A tryptophan on a loop is the most distinctive residue of this site on a Penicillium thioesterase domain-containing protein, where it lies alongside a short helix and an exposed strand. The starting design against it was a 66-residue minibinder. All structures and binding effects described here are computed estimates, untested by experiment.

Target sequence: MAPTPESEVLSDADFEQSLHDYLNRMNDFAQTKSWYPDFNKLEISIENFSQTPNPSVTYRFRVIEELCNNANVLHGGCAVLLVDDLTTVLLGALSKPGLFTRMGASKHLSATLIRPLRQGEEARIVSEIEYSGKNRAVLRAKLYRVESGELCAILENDRANTDPPVKSNL

Starting binder: MIVTRYRIIVTVVPDDPDNEDGRPEVIYENDDADEARAALVRLLAEPPPPAGYHIDVSLTEIEVEE

In the starting model, the binder's helix set Asp34, Arg37 and Ala38 against that tryptophan, the target's Trp35. The following binder loop passed the target's Asn69 and Gly76. The binder's third strand then paired, backbone to backbone, with the target strand running from Lys107 to Leu113.

## Design 1: helix and strand

R37M + L40R + L59N was predicted to be strongly unfavorable for binding. In the binder's helix, Arg37 had formed a salt bridge with the target's Asp84, and Leu40 had rested against its Val80 and Leu81. On the strand, Leu59 had hydrogen-bonded to the target's Leu109.

The variant could not be placed reliably on the target. Removing a salt bridge and putting a charge against hydrophobic residues could both hurt, but the replacements were not separated here.

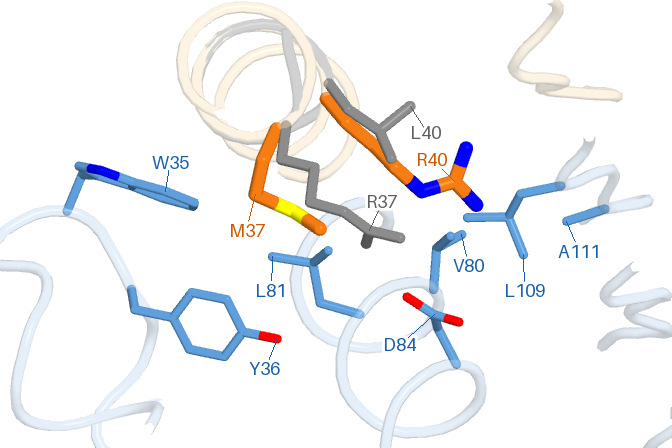
R37M and L40R laid onto the earlier design near the target's Trp35, Val80, Leu81 and Asp84, with old side chains gray, new ones orange and target residues blue. These views use one predicted model apiece and draw its polar contacts as dashes; only those that persist from model to model count as bonds in the text.

## Design 2: loop position 48

For P48T, the computed verdict was an improved binder. The binder's Pro48 had made no lasting contact, whereas Thr48 lay against the target's Pro116. Nearby, binder Leu44 and Ala45 gained backbone hydrogen bonds to the target's Gly77 and Gly76, respectively, suggesting that the loop had settled differently. This became the running best.

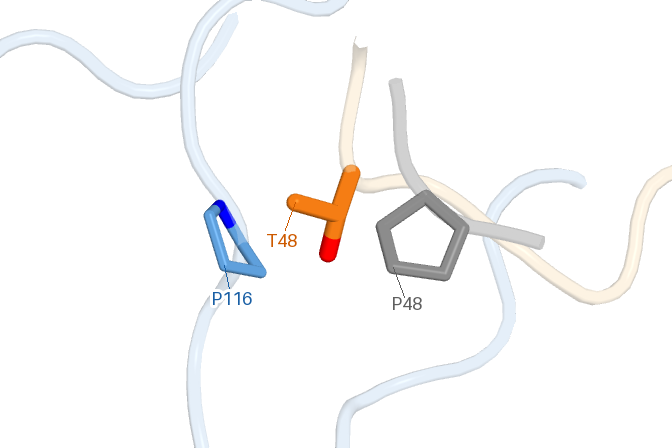
P48T beside the target's Pro116.

## Design 3: strand position 58

With S58T, the target was expected to be held about equally tightly. The binder's Ser58 had touched the target's Ser110, and threonine, larger by a methyl group, also reached His108. Binder Val57, however, lost its packing against the target's Ala111. The replacement was not kept.

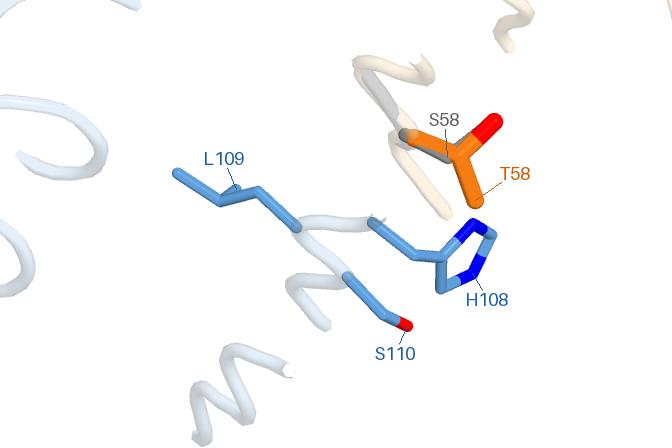
S58T facing the target's His108, Leu109 and Ser110.

## Design 4: two strands

The N30D + S58T + L59N variant was modelled as a far weaker binder than the running best. No dependable complex emerged. Binder Asn30 had no steady contact to lose, and S58T alone had been neutral. That cast suspicion on binder Leu59, which in the running best both hydrogen-bonded to the target's Leu109 and nestled against it.

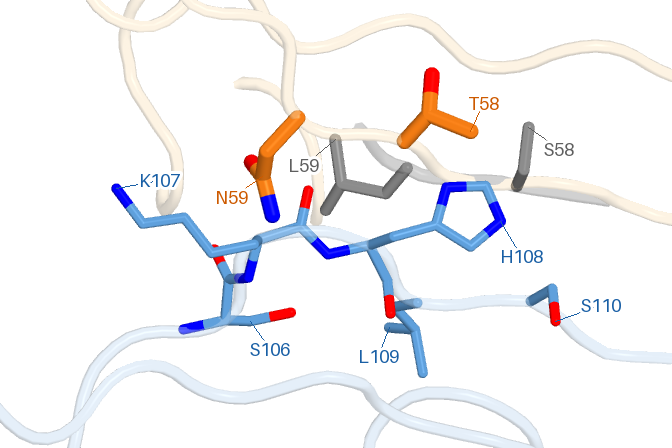
L59N and S58T laid onto the earlier design along the target's Ser106 to Ser110.

## Design 5: strand position 59

L59N alone gave a far weaker predicted hit. Once more the binder found no convincing placement, so this replacement was sufficient to undo the modelled complex. Asparagine can make the same backbone hydrogen bond as leucine, but it is polar and less suited to strands. It probably offered a poor partner for the target's Leu109, unsettled the binder's strand, or both.

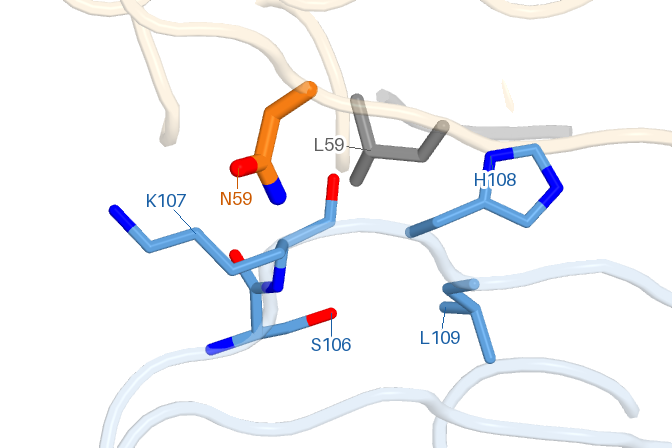
L59N laid onto the earlier design near the target's Lys107, His108 and Leu109.

## Design 6: loops and second strand

P24G + N30F + T48P was unfavorable in the prediction. Binder positions 24 and 30 had no steady target contact before or after. The restored Pro48 still touched the target's Pro116, but binder Leu44 lost its hydrogen bond to Gly77, and binder Val41 drew away from Trp35 and Gly77. This fitted a preference for threonine at position 48, although the other replacements may have contributed.

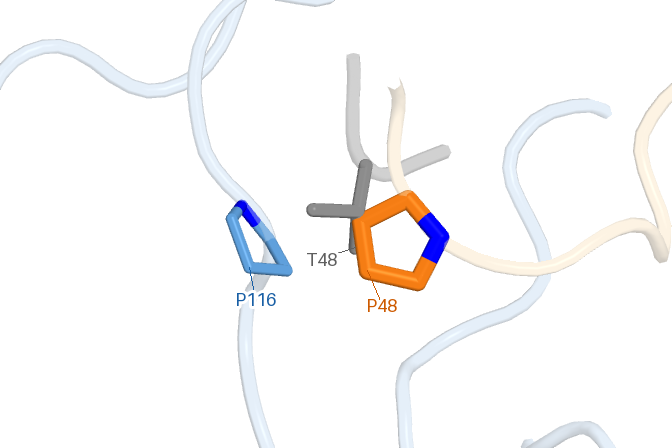
T48P next to the target's Pro116.

## Design 7: strand position 55

The modelled verdict on I55V was a severely impaired binder. Like the binder's Ile55, valine hydrogen-bonded through its backbone to the target's Leu113 and packed against it. Farther off, binder Val41 lost touch with the target's Trp35 and Gly77, and binder Leu44 lost its hydrogen bond to Gly76. Being one methyl group short may have shifted how the helix and loop sat.

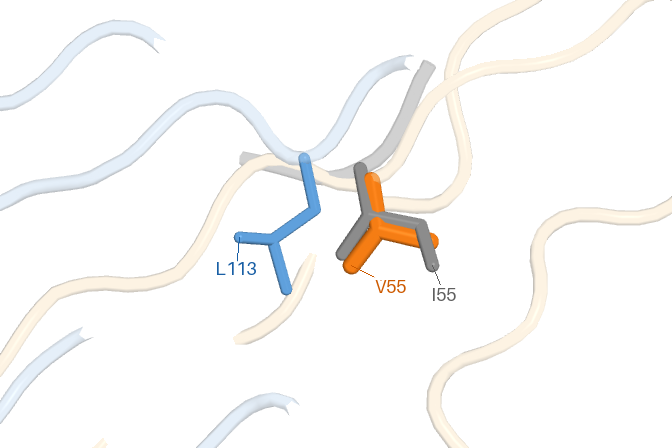
I55V against the target's Leu113.

## Design 8: a ring at position 55

With I55F, the target was predicted to be held far more weakly. Phenylalanine also preserved the contacts with the target's Leu113, but binder Leu44 no longer packed against Gly76 or Leu113, and binder Val41 left Gly77. Since both a smaller and a larger hydrophobic residue fared badly, the position appeared to need a close match in shape.

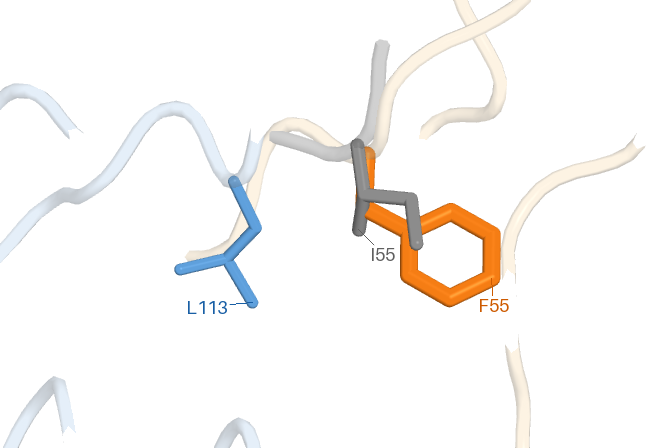
I55F against the target's Leu113.

## Design 9: helix and loop

The L40Q + V41Y + E46L variant came out as much the weaker binder in the prediction. Its position on the target was unresolved. Binder Leu40 had covered the target's Val80 and Leu81, while binder Val41 had fitted among Trp35, Gly77, Cys78 and Leu81. Binder Glu46 had only grazed the surface.

Polar glutamine on a hydrophobic patch and bulky tyrosine in a snug space were both plausible causes, though neither was tested alone.

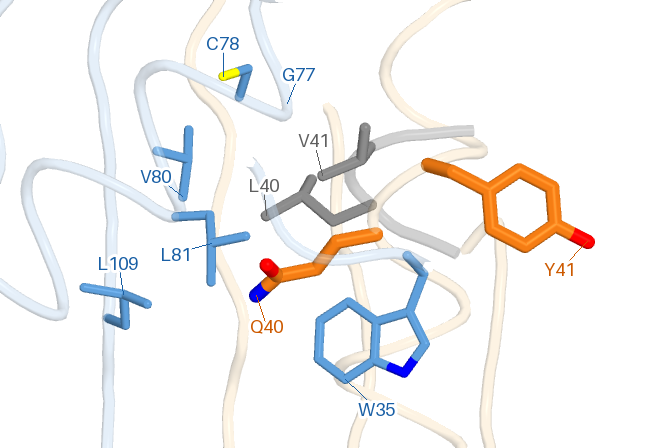
V41Y and L40Q near the target's Trp35, Gly77, Cys78, Val80 and Leu81.

## Design 10: a charge at position 48

T48E made a weaker computed hit than the running best. Glutamate still reached the target's Pro116, so that contact alone could not account for threonine's advantage. Binder Ala45 lost its hydrogen bond to the target's Gly76, and binder Leu44 parted from Leu113. A compact, uncharged threonine may support this loop better than either a long acid or a rigid proline.

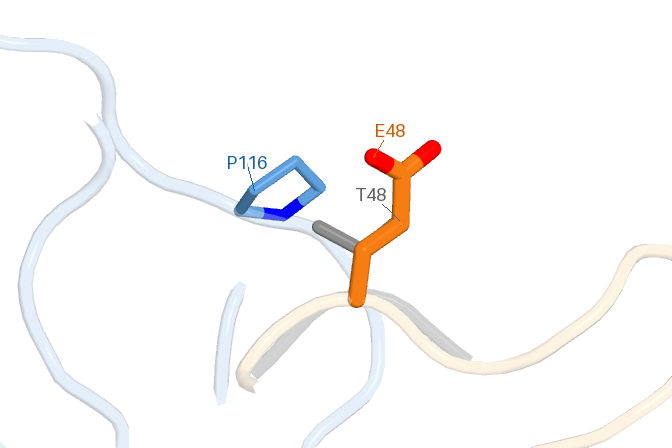
T48E beside the target's Pro116.

## Design 11: helix, loop and strand

V41I + L44Y + I55L was computed to be highly unfavorable. The binder's Ile41 kept most of valine's neighbors, and its Leu55 retained the contacts with the target's Leu113. Binder Tyr44 lay against the target's His75 and Gly76, but gave up leucine's backbone hydrogen bonds to Gly76 and Gly77 and its packing on Leu113. The ring may have been too large to let the backbones meet, though any of the three replacements could have contributed.

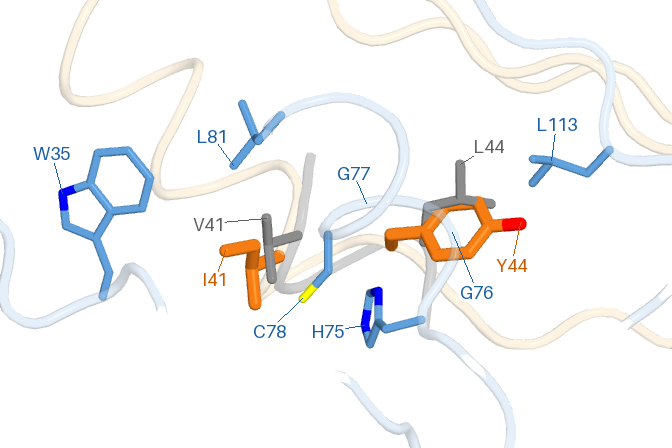
V41I and L44Y among the target's Trp35, His75, Gly76, Gly77, Leu81 and Leu113.

## Design 12: loop and strand

For A45E + E46D + S58T, the predicted verdict was an improved binder. The binder's Glu45 kept alanine's backbone hydrogen bonds to the target's Asn69 and Gly76, and its longer side chain added packing against Asn69 and His75. Binder Asp46 only brushed the target, much as glutamate had, and binder Thr58 again reached His108.

The added reach at position 45 was a plausible source of the gain, but it was not isolated. All three replacements passed into the running best.

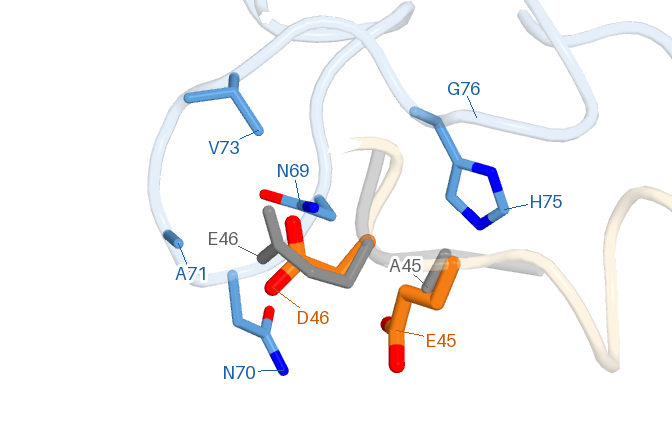
A45E and E46D near the target's Asn69, Val73, His75 and Gly76.

## Design 13: positions 10, 45 and 59

With V10I + E45A + L59N, the modelled hold on the target was far weaker. No trustworthy arrangement was found. Binder Val10 had been away from the interface, and E45A removed the side chain lying against the target's Asn69 and His75. Because L59N had already been so damaging alone, the result said little about glutamate's value.

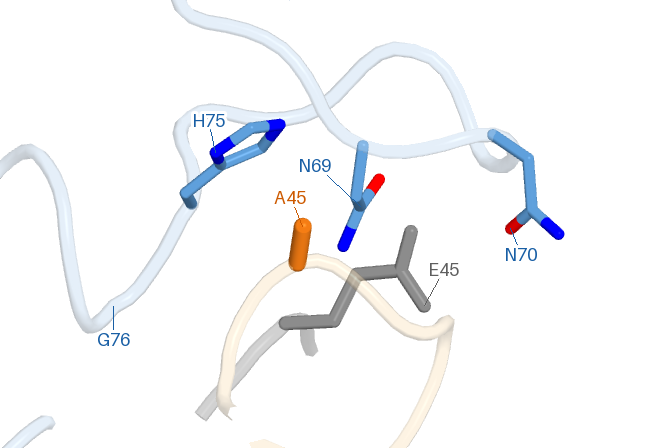
E45A near the target's Asn69, Asn70, His75 and Gly76.

## Design 14: position 59 revisited

Built from the new running best, the L59N variant was again predicted to be the weaker binder by far. The binder's Leu59 had paired with the target's Leu109, and with asparagine there the complex could not be modelled with confidence. The replacements carried forward from design 12 did not compensate.

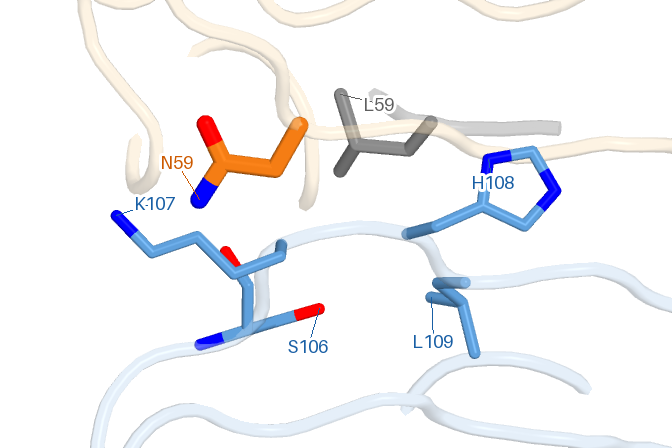
L59N laid onto the earlier design alongside the target's Ser106 to Leu109.

## Design 15: loop position 19

N19R yielded a comparable hit in the prediction. Neither asparagine nor arginine in this binder loop made steady contact with the target, so the added charge apparently had no partner there. The running best stayed as it was.

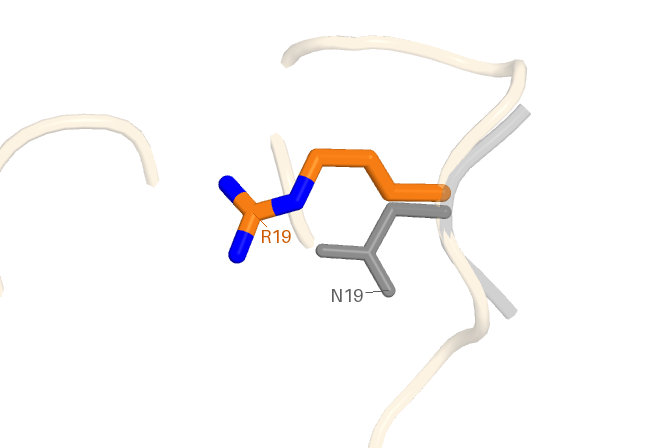
N19R, with no target residue close enough to be drawn.

## Design 16: proline at position 59

L59P was predicted to be very unfavorable. The binder again lacked a credible placement. Proline has no backbone NH to donate and tends to break strands, so it probably disrupted the pairing that binder Leu59 had made with the target's Leu109.

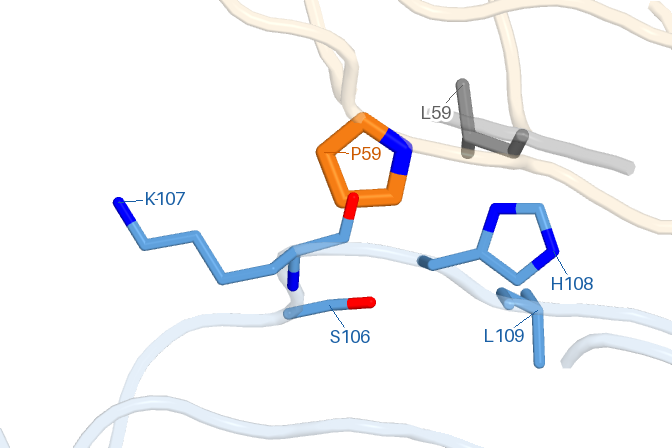
L59P laid onto the earlier design near the target's Lys107, His108 and Leu109.

## What the target wants

The best design overall was design 12, which carried A45E + E46D + P48T + S58T and was predicted to bind better than the start, with a confidently modelled interface.

Its sequence: MIVTRYRIIVTVVPDDPDNEDGRPEVIYENDDADEARAALVRLLEDPTPPAGYHIDVTLTEIEVEE

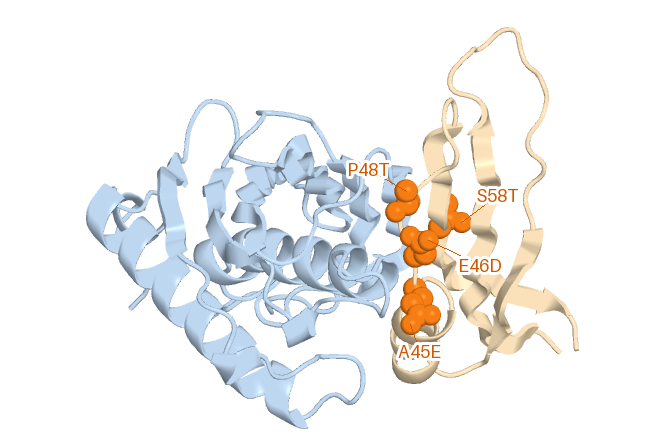
The final complex, with the target pale blue, the binder pale orange and side chains that differ from the start as orange spheres.

The predictions favor a binder strand paired with the target's Lys107 to Leu113. It needs a hydrophobic, strand-friendly residue at position 59, where leucine served, and isoleucine at 55. Serine or threonine suits position 58, and Glu61 adds a salt bridge to the target's Lys107.

In the binder's helix, the models support keeping Leu40 and Val41 against the hydrophobic patch around the target's Trp35 and Leu81. Binder Asp34 pairs with the target's Lys33, and binder Arg37 with Asp84 and Asp85. Replacements in this helix were only tried in combination, so these preferences are less certain.

In the binder's loop, the predictions favor Leu44 close to the target's Gly76 and Gly77, threonine at 48 beside Pro116, and possibly glutamate at 45 against Asn69 and His75. They argue against asparagine or proline at 59, valine or phenylalanine at 55, glutamate or proline at 48 and, more tentatively, polar residues at 40 and bulky rings at 41 or 44.